Nanobody variants against the phenylacetic acid degradation protein PaaD

The nanobody covers a patch of β-strands and neighbouring loops on PaaD from Pseudomonadota, with a little helix at one edge. The patch mixes hydrophobic, polar and charged side chains. All structures and effects described here are computed, and none has been confirmed by experiment.

Target sequence: MLSGDKASAALGMELQNVGAGTATLSMLVRRDMVNGHNIAHGGMVFSLADTAFACACNSHNVVNVAQSCHINFTRPALLGDVLTAKAVEVTRGRRSGVYDVRVENQDGKLVALFRGQCANLNENIVET

Starting nanobody: EVQLVESGGGLVQAGGSLRLSCVASGISLDKFITAWYRQPPGNERDWVATIQGRNTDYADSVKGRFTVSRDNAKNTLYLQMNSLEPEDTATYYCWDSQDRIWGQGTLVTVSS

Structure prediction before any mutation:
């Protein structure tokens, strides 16, 4: 999944584990990701959660694309934090799947909750 | 089983130097984000320095005085601490992104 993904490589994401409907990724909060208060932009946290979601929904060897995503930020991510995103499948059908992603910092504190719905390209009318 | 064992702490006078070591087993440090954090007495853990691949970064309070490095052959992360100040007194921990566990740490005390 990540080997050809230029965006995840540019953000320094590291794949820890991929299973059937699951994925775990980590990312360092770098100096170029934070504002003047050393708090990461939410888009950086979103990008990590979204990548974990994409890995999980594509773990079944069929091509899926993101259809909708929602994130709640529960704790600021700080410069030097190492964030870990764990995606798990909630449900999977022929046309779509729903995945939850929890993002935690190095102390195990919850930073964000994310839910994504992906759509199976072969079973969906998006391309018709 | 993954283990991270910190060592090299001790008592040192202000202006002095120490080198901390973190020896890893069960994991190859060069494949994961590894970092030093410190916990001053009575305070929360603070970030100190990170190495990811060949890239390093430092908290502003230690930049220019501390250097993080890695010896891949020994699977060991180092923190060279120079020009130590009383404010650097803390228990120092290494941490890796794969296991997300903390070791016992190594105490550094800087006397004025």
């Amino acid at each position: 999944m990540l080997s050809g993904d230029k965006a995840s490589a540019a953000l320094g994401m590291e794949l820890q584990n991929v299973g059937a409907g699951t994925a775990t990724l980590s990312m360092l909060v770098r100096r170029d990701m934070v504002n003047g208060h050393n708090i990461a932009h939410g888009g950086m946290v979103f990008s990590l959660a979204d990548t974990a979601f994409a890995c999980a929904c594509n773990s079944h060897n069929v091509v899926n694309v993101a259809q909708s995503c929602h994130i709640n930020f529960t704790r600021p991510a700080l410069l030097g934090d190492v964030l870990t995103a764990k995606a798990v499948e909630v449900t999977r059908g022929r046309r779509s799947g729903v995945y939850d992603v929890r993002v935690e910092n190095q102390d195990g504190k919850l930073v964000a909750l994310f839910r994504g719905q992906c759509a199976n390209l072969n079973e969906n009318i998006v391309e018709t | 089983e993954v283990q991270l064992v910190e060592s090299g702490g001790g008592l040192v006078q202000a202006g002095g130097s120490l080198r901390l070591s973190c020896v890893a087993s069960g994991i190859s440090l060069d494949k994961f984000i590894t970092a030093w954090y410190r916990q001053p007495p009575g305070n929360e853990r603070d970030w100190v320095a990170t190495i990811q691949g060949r890239n390093t970064d430092y908290a502003d309070s230690v930049k220019g005085r501390f250097t993080v490095s890695r010896d891949n052959a020994k699977n060991t992360l180092y923190l060279q601490m120079n020009s130590l100040e009383p404010e650097d007194t803390a228990t120092y921990y290494c941490w890796d992104s794969q296991d997300r566990i903390w070791g016992q740490g190594t105490l550094v005390t800087v006397s004025s």

Residues are numbered sequentially along each chain, without an antibody numbering scheme. Each variant is made from the running best and compared with it, beginning with the starting nanobody. Edits always refer to the binder.

1. The edit p.Arg100Glu replaces a CDR3 arginine that rests against target Thr84, near the like charge of target Lys86. It is predicted to weaken binding and is dropped. Glu100 keeps the Thr84 contact and forms a salt bridge with Lys86, while binder Trp95 loses its hydrogen bond to the backbone of target Gln106. Pairing the charges apparently does not make up for removing the arginine.

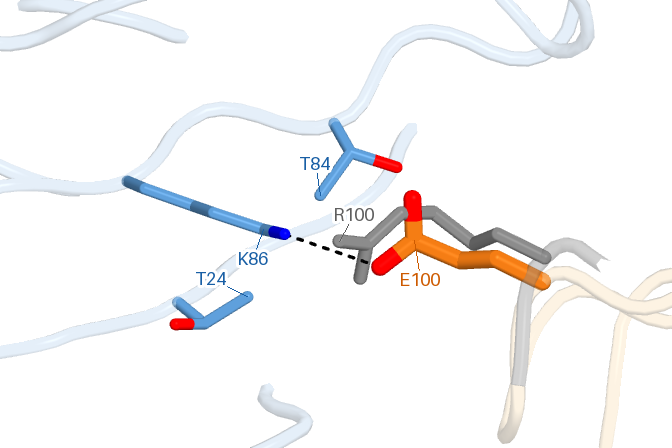
The site of p.Arg100Glu, with the old side chain in gray, the new one in orange, and target Thr24, Thr84 and Lys86 in blue. These views use one predicted model apiece and draw its polar contacts as dashes; only those that persist from model to model count as bonds in the text.

2. With p.Arg100Tyr, an aromatic ring replaces the same arginine beside target Thr84 and Lys86. This is predicted to be very harmful. The complex cannot be modelled reliably, so there are no new contacts to interpret, though a rigid ring may fit here less easily than a flexible chain.

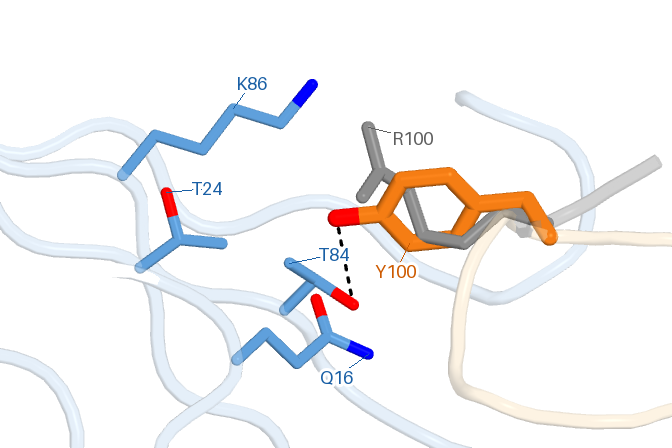
The edit p.Arg100Tyr with target Gln16, Thr24, Thr84 and Lys86.

3. The edit p.Arg100Asn swaps the arginine lying on target Thr84 for a short, neutral amide. It is expected to reduce affinity, so Arg100 stays. Asn100 leaves Thr84 for target Gln106 and hydrogen-bonds to its backbone, while binder Trp95 loses its own bond there. Arginine's reach and flexibility may be worth more than relief from the charge of target Lys86.

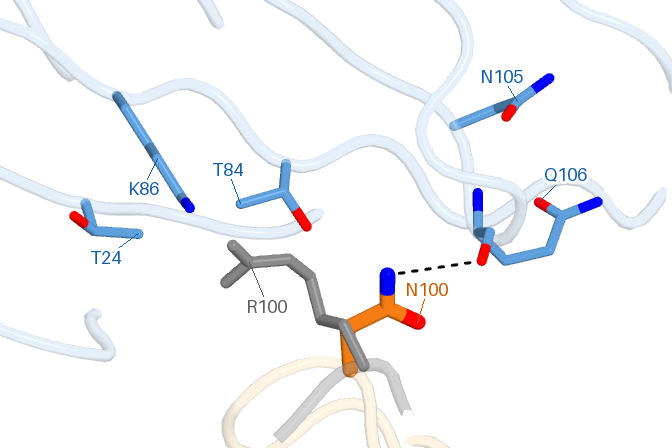
The edit p.Arg100Asn with target Thr84, Lys86, Gln106 and nearby residues.

4. In CDR1, p.Ile33Lys changes a residue that nestles among target Glu14, Met27, Leu28 and Val82 and makes a backbone hydrogen bond to Glu14. Binding is predicted to weaken sharply, and the edit is discarded. No dependable binding mode emerges. A long, charged side chain is probably costly to bury in this partly hydrophobic site, even with Glu14 nearby.

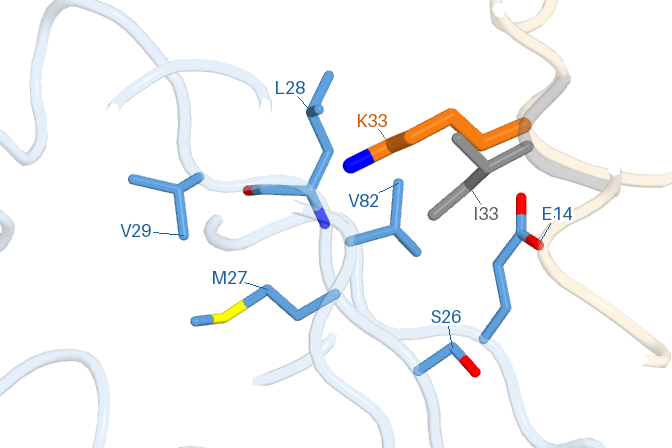
The p.Ile33Lys variant overlaid on the earlier design's pose, with target residues including Glu14, Met27, Leu28 and Val82.

5. The pair p.Asp57Gly/p.Ser97Trp removes a CDR2 aspartate that forms a salt bridge with target Arg31 and enlarges a CDR3 serine that grazes target Glu14, Gln16, Ser26 and Val82. It is expected to reduce affinity greatly and is not kept. The binder's placement becomes uncertain. Crowding by tryptophan or the loss of the side chain at 57 could each be responsible.

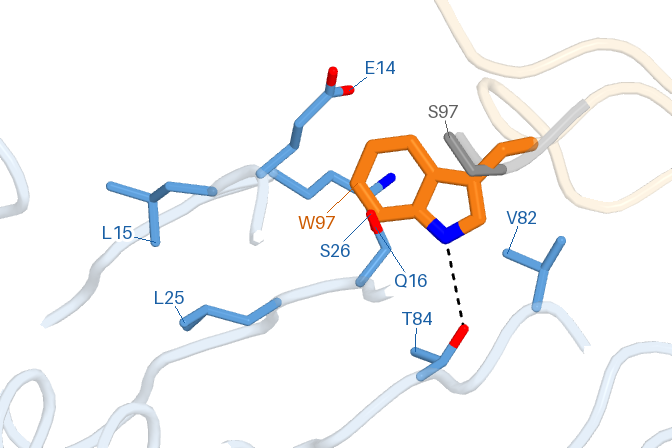
The edit p.Ser97Trp with target residues including Glu14, Gln16, Ser26 and Val82.

6. The edits p.Ser28Asp/p.Asp99Lys alter CDR1 and CDR3 residues that have no lasting contact with the target. Together they are predicted to be helpful, and the variant becomes the running best. Neither new residue engages PaaD, and binder Trp95 even loses its hydrogen bond to target Gln106, so the contacts do not explain the gain.

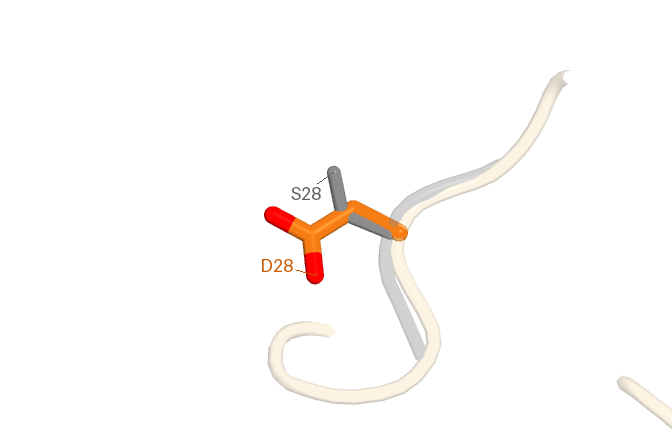
The edit p.Ser28Asp, with no target residue near enough to be drawn.

7. The pair p.Phe32Leu/p.Ile33Val shrinks adjacent CDR1 residues: Phe32 lies against target Gln16, and Ile33 against target Glu14, Met27, Leu28 and Val82. The variant is predicted to weaken binding and is set aside. Leu32 has no stable contact, Val33 reaches only Leu28, and binder Gln52 loses its hydrogen bonds to target Gly12 and Glu14. The smaller pair probably leaves this area underfilled.

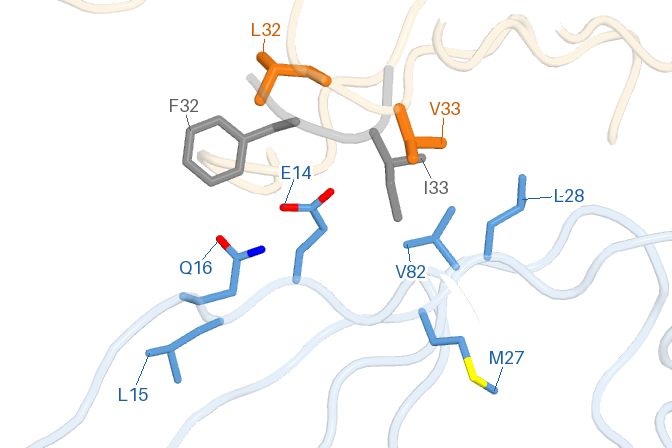
The edits p.Phe32Leu/p.Ile33Val with target residues including Glu14, Gln16, Leu28 and Val82.

8. In p.Asp28Ser/p.Ser97Ala/p.Lys99Glu, only Ser97 starts with a steady contact, a hydrogen bond to target Glu14. The combination is predicted to be harmless but no better, so the running best stands. Ala97 merely brushes target Gln16, Ser26 and Val82, binder Phe32 gains contact with Glu14, and positions 28 and 99 stay clear of PaaD. Neither the serine hydroxyl nor those outlying charges seem essential, although opposing effects could cancel.

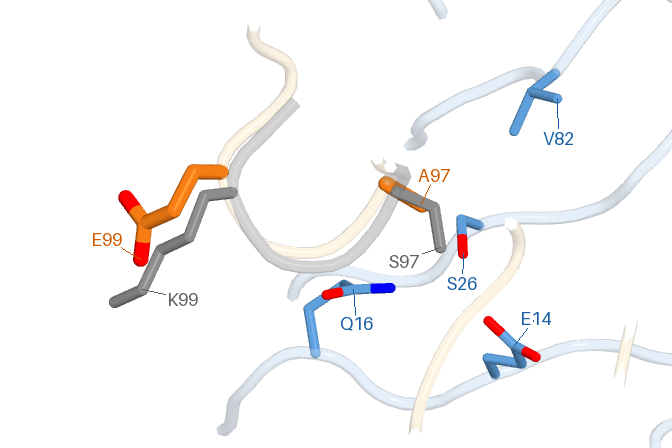
The edits p.Ser97Ala/p.Lys99Glu with target Glu14, Gln16, Ser26 and Val82.

9. The edit p.Arg54Asp reverses the charge of a CDR2 residue with no consistent target contact. Affinity is expected to stay about the same, and the edit is not adopted. Asp54 also remains clear of PaaD, which likely explains why its charge matters little.

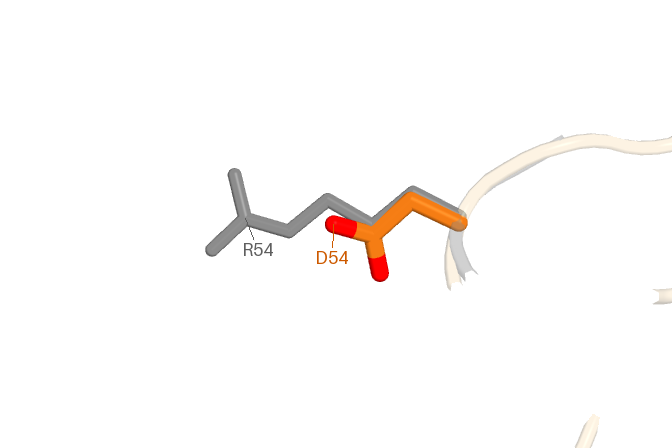
The edit p.Arg54Asp, with no target residue within drawing range.

10. The set p.Lys31Arg/p.Tyr58Gln/p.Ala59Gln spans CDR1 and CDR2. Binder Lys31 skims target Glu14, Tyr58 makes a backbone hydrogen bond to target Arg31, and Ala59 lightly touches that same arginine. The set is expected to enhance affinity and is carried forward. The new residues make essentially the same contacts as the old, leaving the gain unexplained and no single edit to credit.

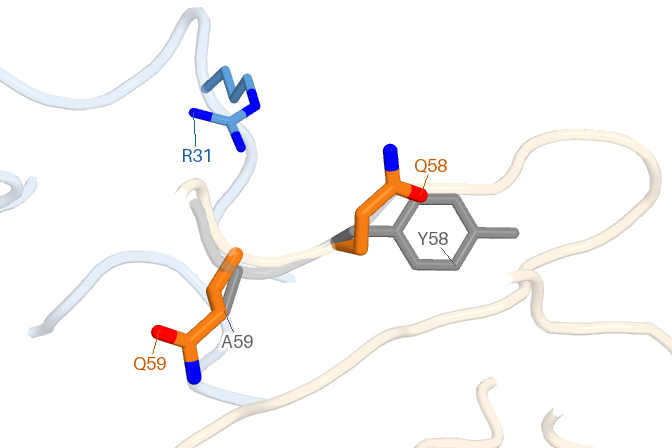
The edits p.Tyr58Gln/p.Ala59Gln with target Arg31.

11. The edit p.Gln59Ala reverts a residue that has only glancing contact with target Arg31. Its predicted effect is neutral, and the running best keeps Gln59. Alanine touches the arginine just as lightly, suggesting that the preceding gain comes from binder position 31, position 58 or both.

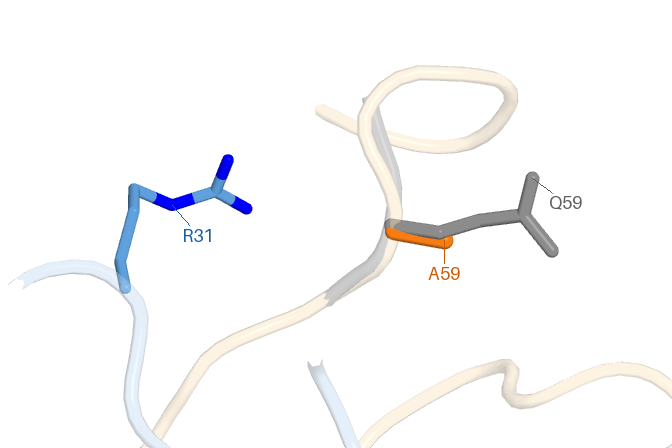
The edit p.Gln59Ala with target Arg31.

12. In p.Arg31Gly/p.Phe32Tyr/p.Ser97Asp, binder Arg31 starts out grazing target Glu14, Phe32 rests on target Gln16, and Ser97 lies loosely by target Glu14, Gln16, Ser26 and Val82. The variant is predicted to be harmful and is dropped. Asp97 hydrogen-bonds to Gln16 and Ser26 and meets Val82, but Gly31 and Tyr32 hold no steady contact. Binder Ile33 also loses target Met27 and Leu28, and binder Gln52 loses target Gly12. A looser CDR1 may outweigh the new bonds.

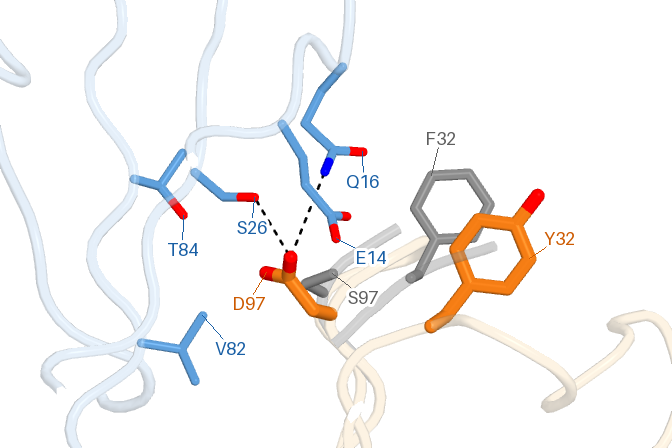
The edits p.Phe32Tyr/p.Ser97Asp with target Glu14, Gln16, Ser26, Val82 and Thr84.

13. The edit p.Thr50Gln lengthens a CDR2 residue that sits against target Leu28. A large reduction in affinity is expected, so Thr50 stays. Gln50 still touches Leu28, and the contacts alone do not account for the drop. The space may suit compact threonine better than a longer polar chain.

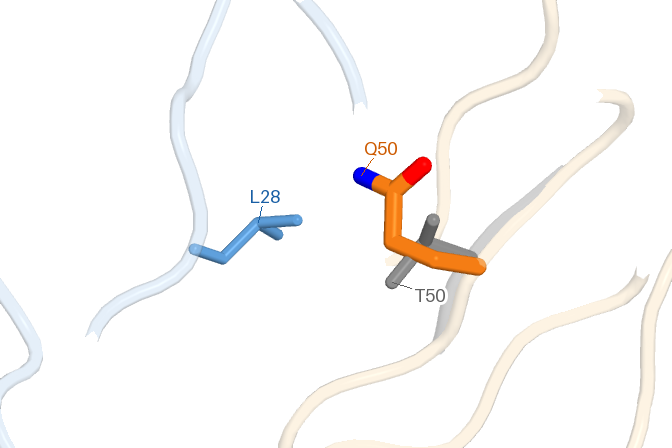
The edit p.Thr50Gln with target Leu28.

14. With p.Asp57Tyr, an aromatic residue replaces the aspartate that lies against target Arg31 and pairs with its charge. The edit is predicted to strengthen binding and joins the running best. Tyr57 settles against target Leu28 and Arg30, and binder Ile33 gains contact with target Ser26. Covering the leucine and arginine with a broad ring is probably worth more than the lost salt bridge, whose benefit may be limited by competition from water.

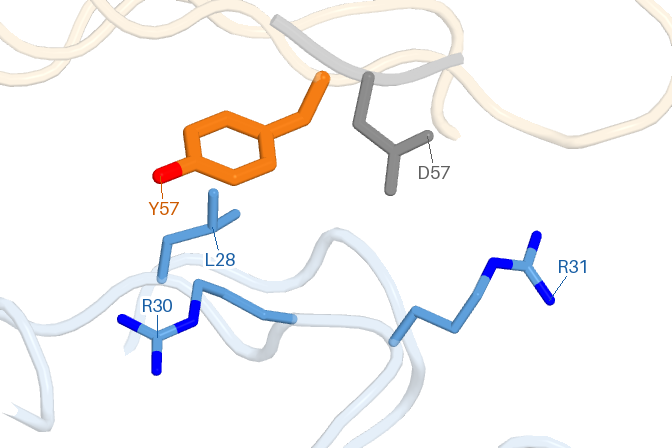
The edit p.Asp57Tyr with target Leu28, Arg30 and Arg31.

15. The pair p.Phe32Arg/p.Trp95Ile replaces two aromatics. Phe32 rests on target Gln16, while Trp95 in CDR3 covers target Val82 and Gln106 and hydrogen-bonds to the Gln106 backbone. The pair is expected to reduce affinity and is not kept. Arg32 hardly reaches Gln16, and Ile95 retains only its packing against Gln106. Binder Tyr37, Ser97 and Gln98 gain contacts, but Ile33 loses some and binder Arg45 loses its salt bridge to target Asp107. The missing aromatic surface is a plausible cause, though the edits cannot be separated.

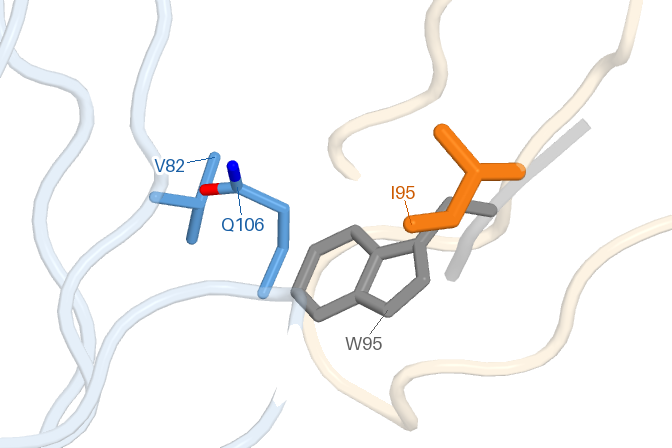
The edit p.Trp95Ile with target Val82 and Gln106.

16. The edit p.Gln52Asn shortens a CDR2 residue that hydrogen-bonds to the backbone of target Gly12 and both touches and bonds to target Glu14. It is predicted to be harmless, with no gain, and Gln52 is retained. Asn52 keeps the Gly12 bond but lets go of Glu14, suggesting that this position's contact with Glu14 is dispensable.

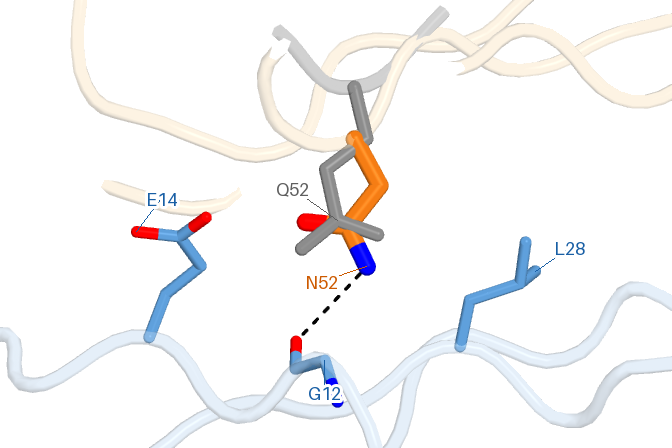
The edit p.Gln52Asn with target Gly12, Glu14 and Leu28.

17. The edit p.Ile33Gln puts an amide in place of the isoleucine now lying against target Glu14, Ser26, Met27 and Val82. It is expected to enhance affinity, making this the running best. Gln33 stays against Ser26 and Val82 and hydrogen-bonds to both the backbone and side chain of Ser26. Binder Arg31 also closes on Glu14 to form a salt bridge. Glutamine likely fills the site and satisfies its polar groups without burying a charge, as lysine would.

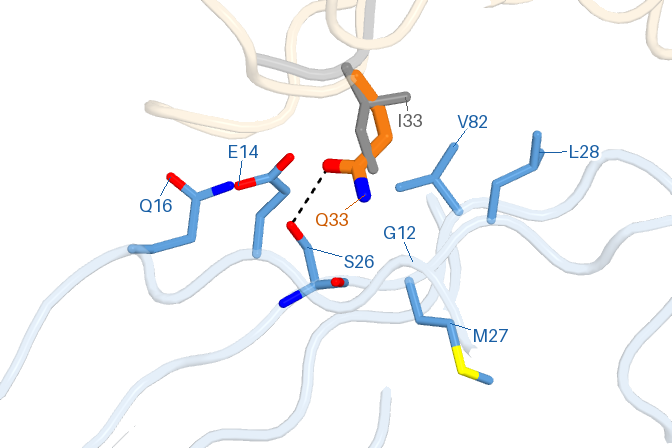
The edit p.Ile33Gln with target residues including Glu14, Ser26, Met27 and Val82.

18. The pair p.Tyr57His/p.Ser97Thr changes the ring lying on target Leu28 and Arg30 and the serine that hydrogen-bonds to target Gln16. It is predicted to weaken binding severely and is discarded. His57 keeps the same partners, but Thr97 loses the Gln16 bond. Binder Arg31 separates from target Glu14, and binder Gln33 loses its bond to the backbone of target Ser26. Threonine's extra methyl may disturb this polar network, although the smaller ring at 57 could also contribute.

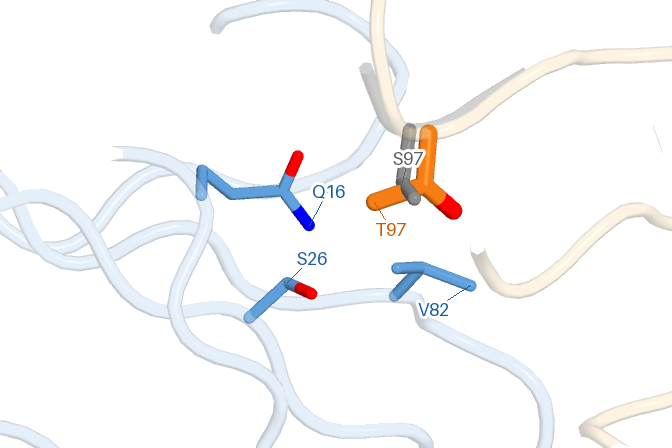
The edit p.Ser97Thr with target Gln16, Ser26 and Val82.

The best design overall is variant 17, which carries p.Ser28Asp/p.Lys31Arg/p.Ile33Gln/p.Asp57Tyr/p.Tyr58Gln/p.Ala59Gln/p.Asp99Lys. It is predicted to bind far more strongly than the starting nanobody, and its interface is modelled with confidence.

Final nanobody: EVQLVESGGGLVQAGGSLRLSCVASGIDLDRFQTAWYRQPPGNERDWVATIQGRNTYQQDSVKGRFTVSRDNAKNTLYLQMNSLEPEDTATYYCWDSQKRIWGQGTLVTVSS

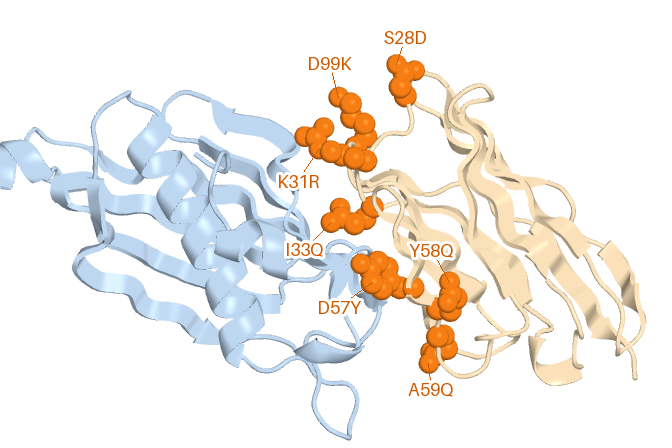
The whole final complex, with the target in pale blue, the binder in pale orange and the side chains that differ from the start as orange spheres.

On this face of PaaD, the predictions favor close packing combined with well-placed polar groups. The clearest preferences are for binder Gln33, a neutral amide that bonds to target Ser26 while covering Val82, and binder Tyr57, a ring across target Leu28 and Arg30. They also favor compact Thr50 against target Leu28, long Arg100 on target Thr84, and an amide at 52 facing target Gly12. With less certainty, because these were changed only in combination, they favor binder Arg31 at target Glu14, Phe32 on target Gln16, Trp95 over target Val82 and Gln106, and a small residue at 97.

The framework supplies the rest of the modelled interface, though it was never edited. Binder Tyr37 and Trp47 meet the target loop around Leu79 and Gly80, binder Trp102 holds target Gln106, and binder Arg45 and Asp60 pair with target Asp107 and Arg31, respectively.

The predictions argue against lysine at 33, glutamine at 50, and glutamate, tyrosine or asparagine at 100. Shrinking 32 and 33 together also fares poorly, as does every combination that enlarges Ser97. A possible salt bridge is not enough reason to choose a residue here, since modelled binding weakens when one is gained at 100 and strengthens when one is traded for ring packing at 57.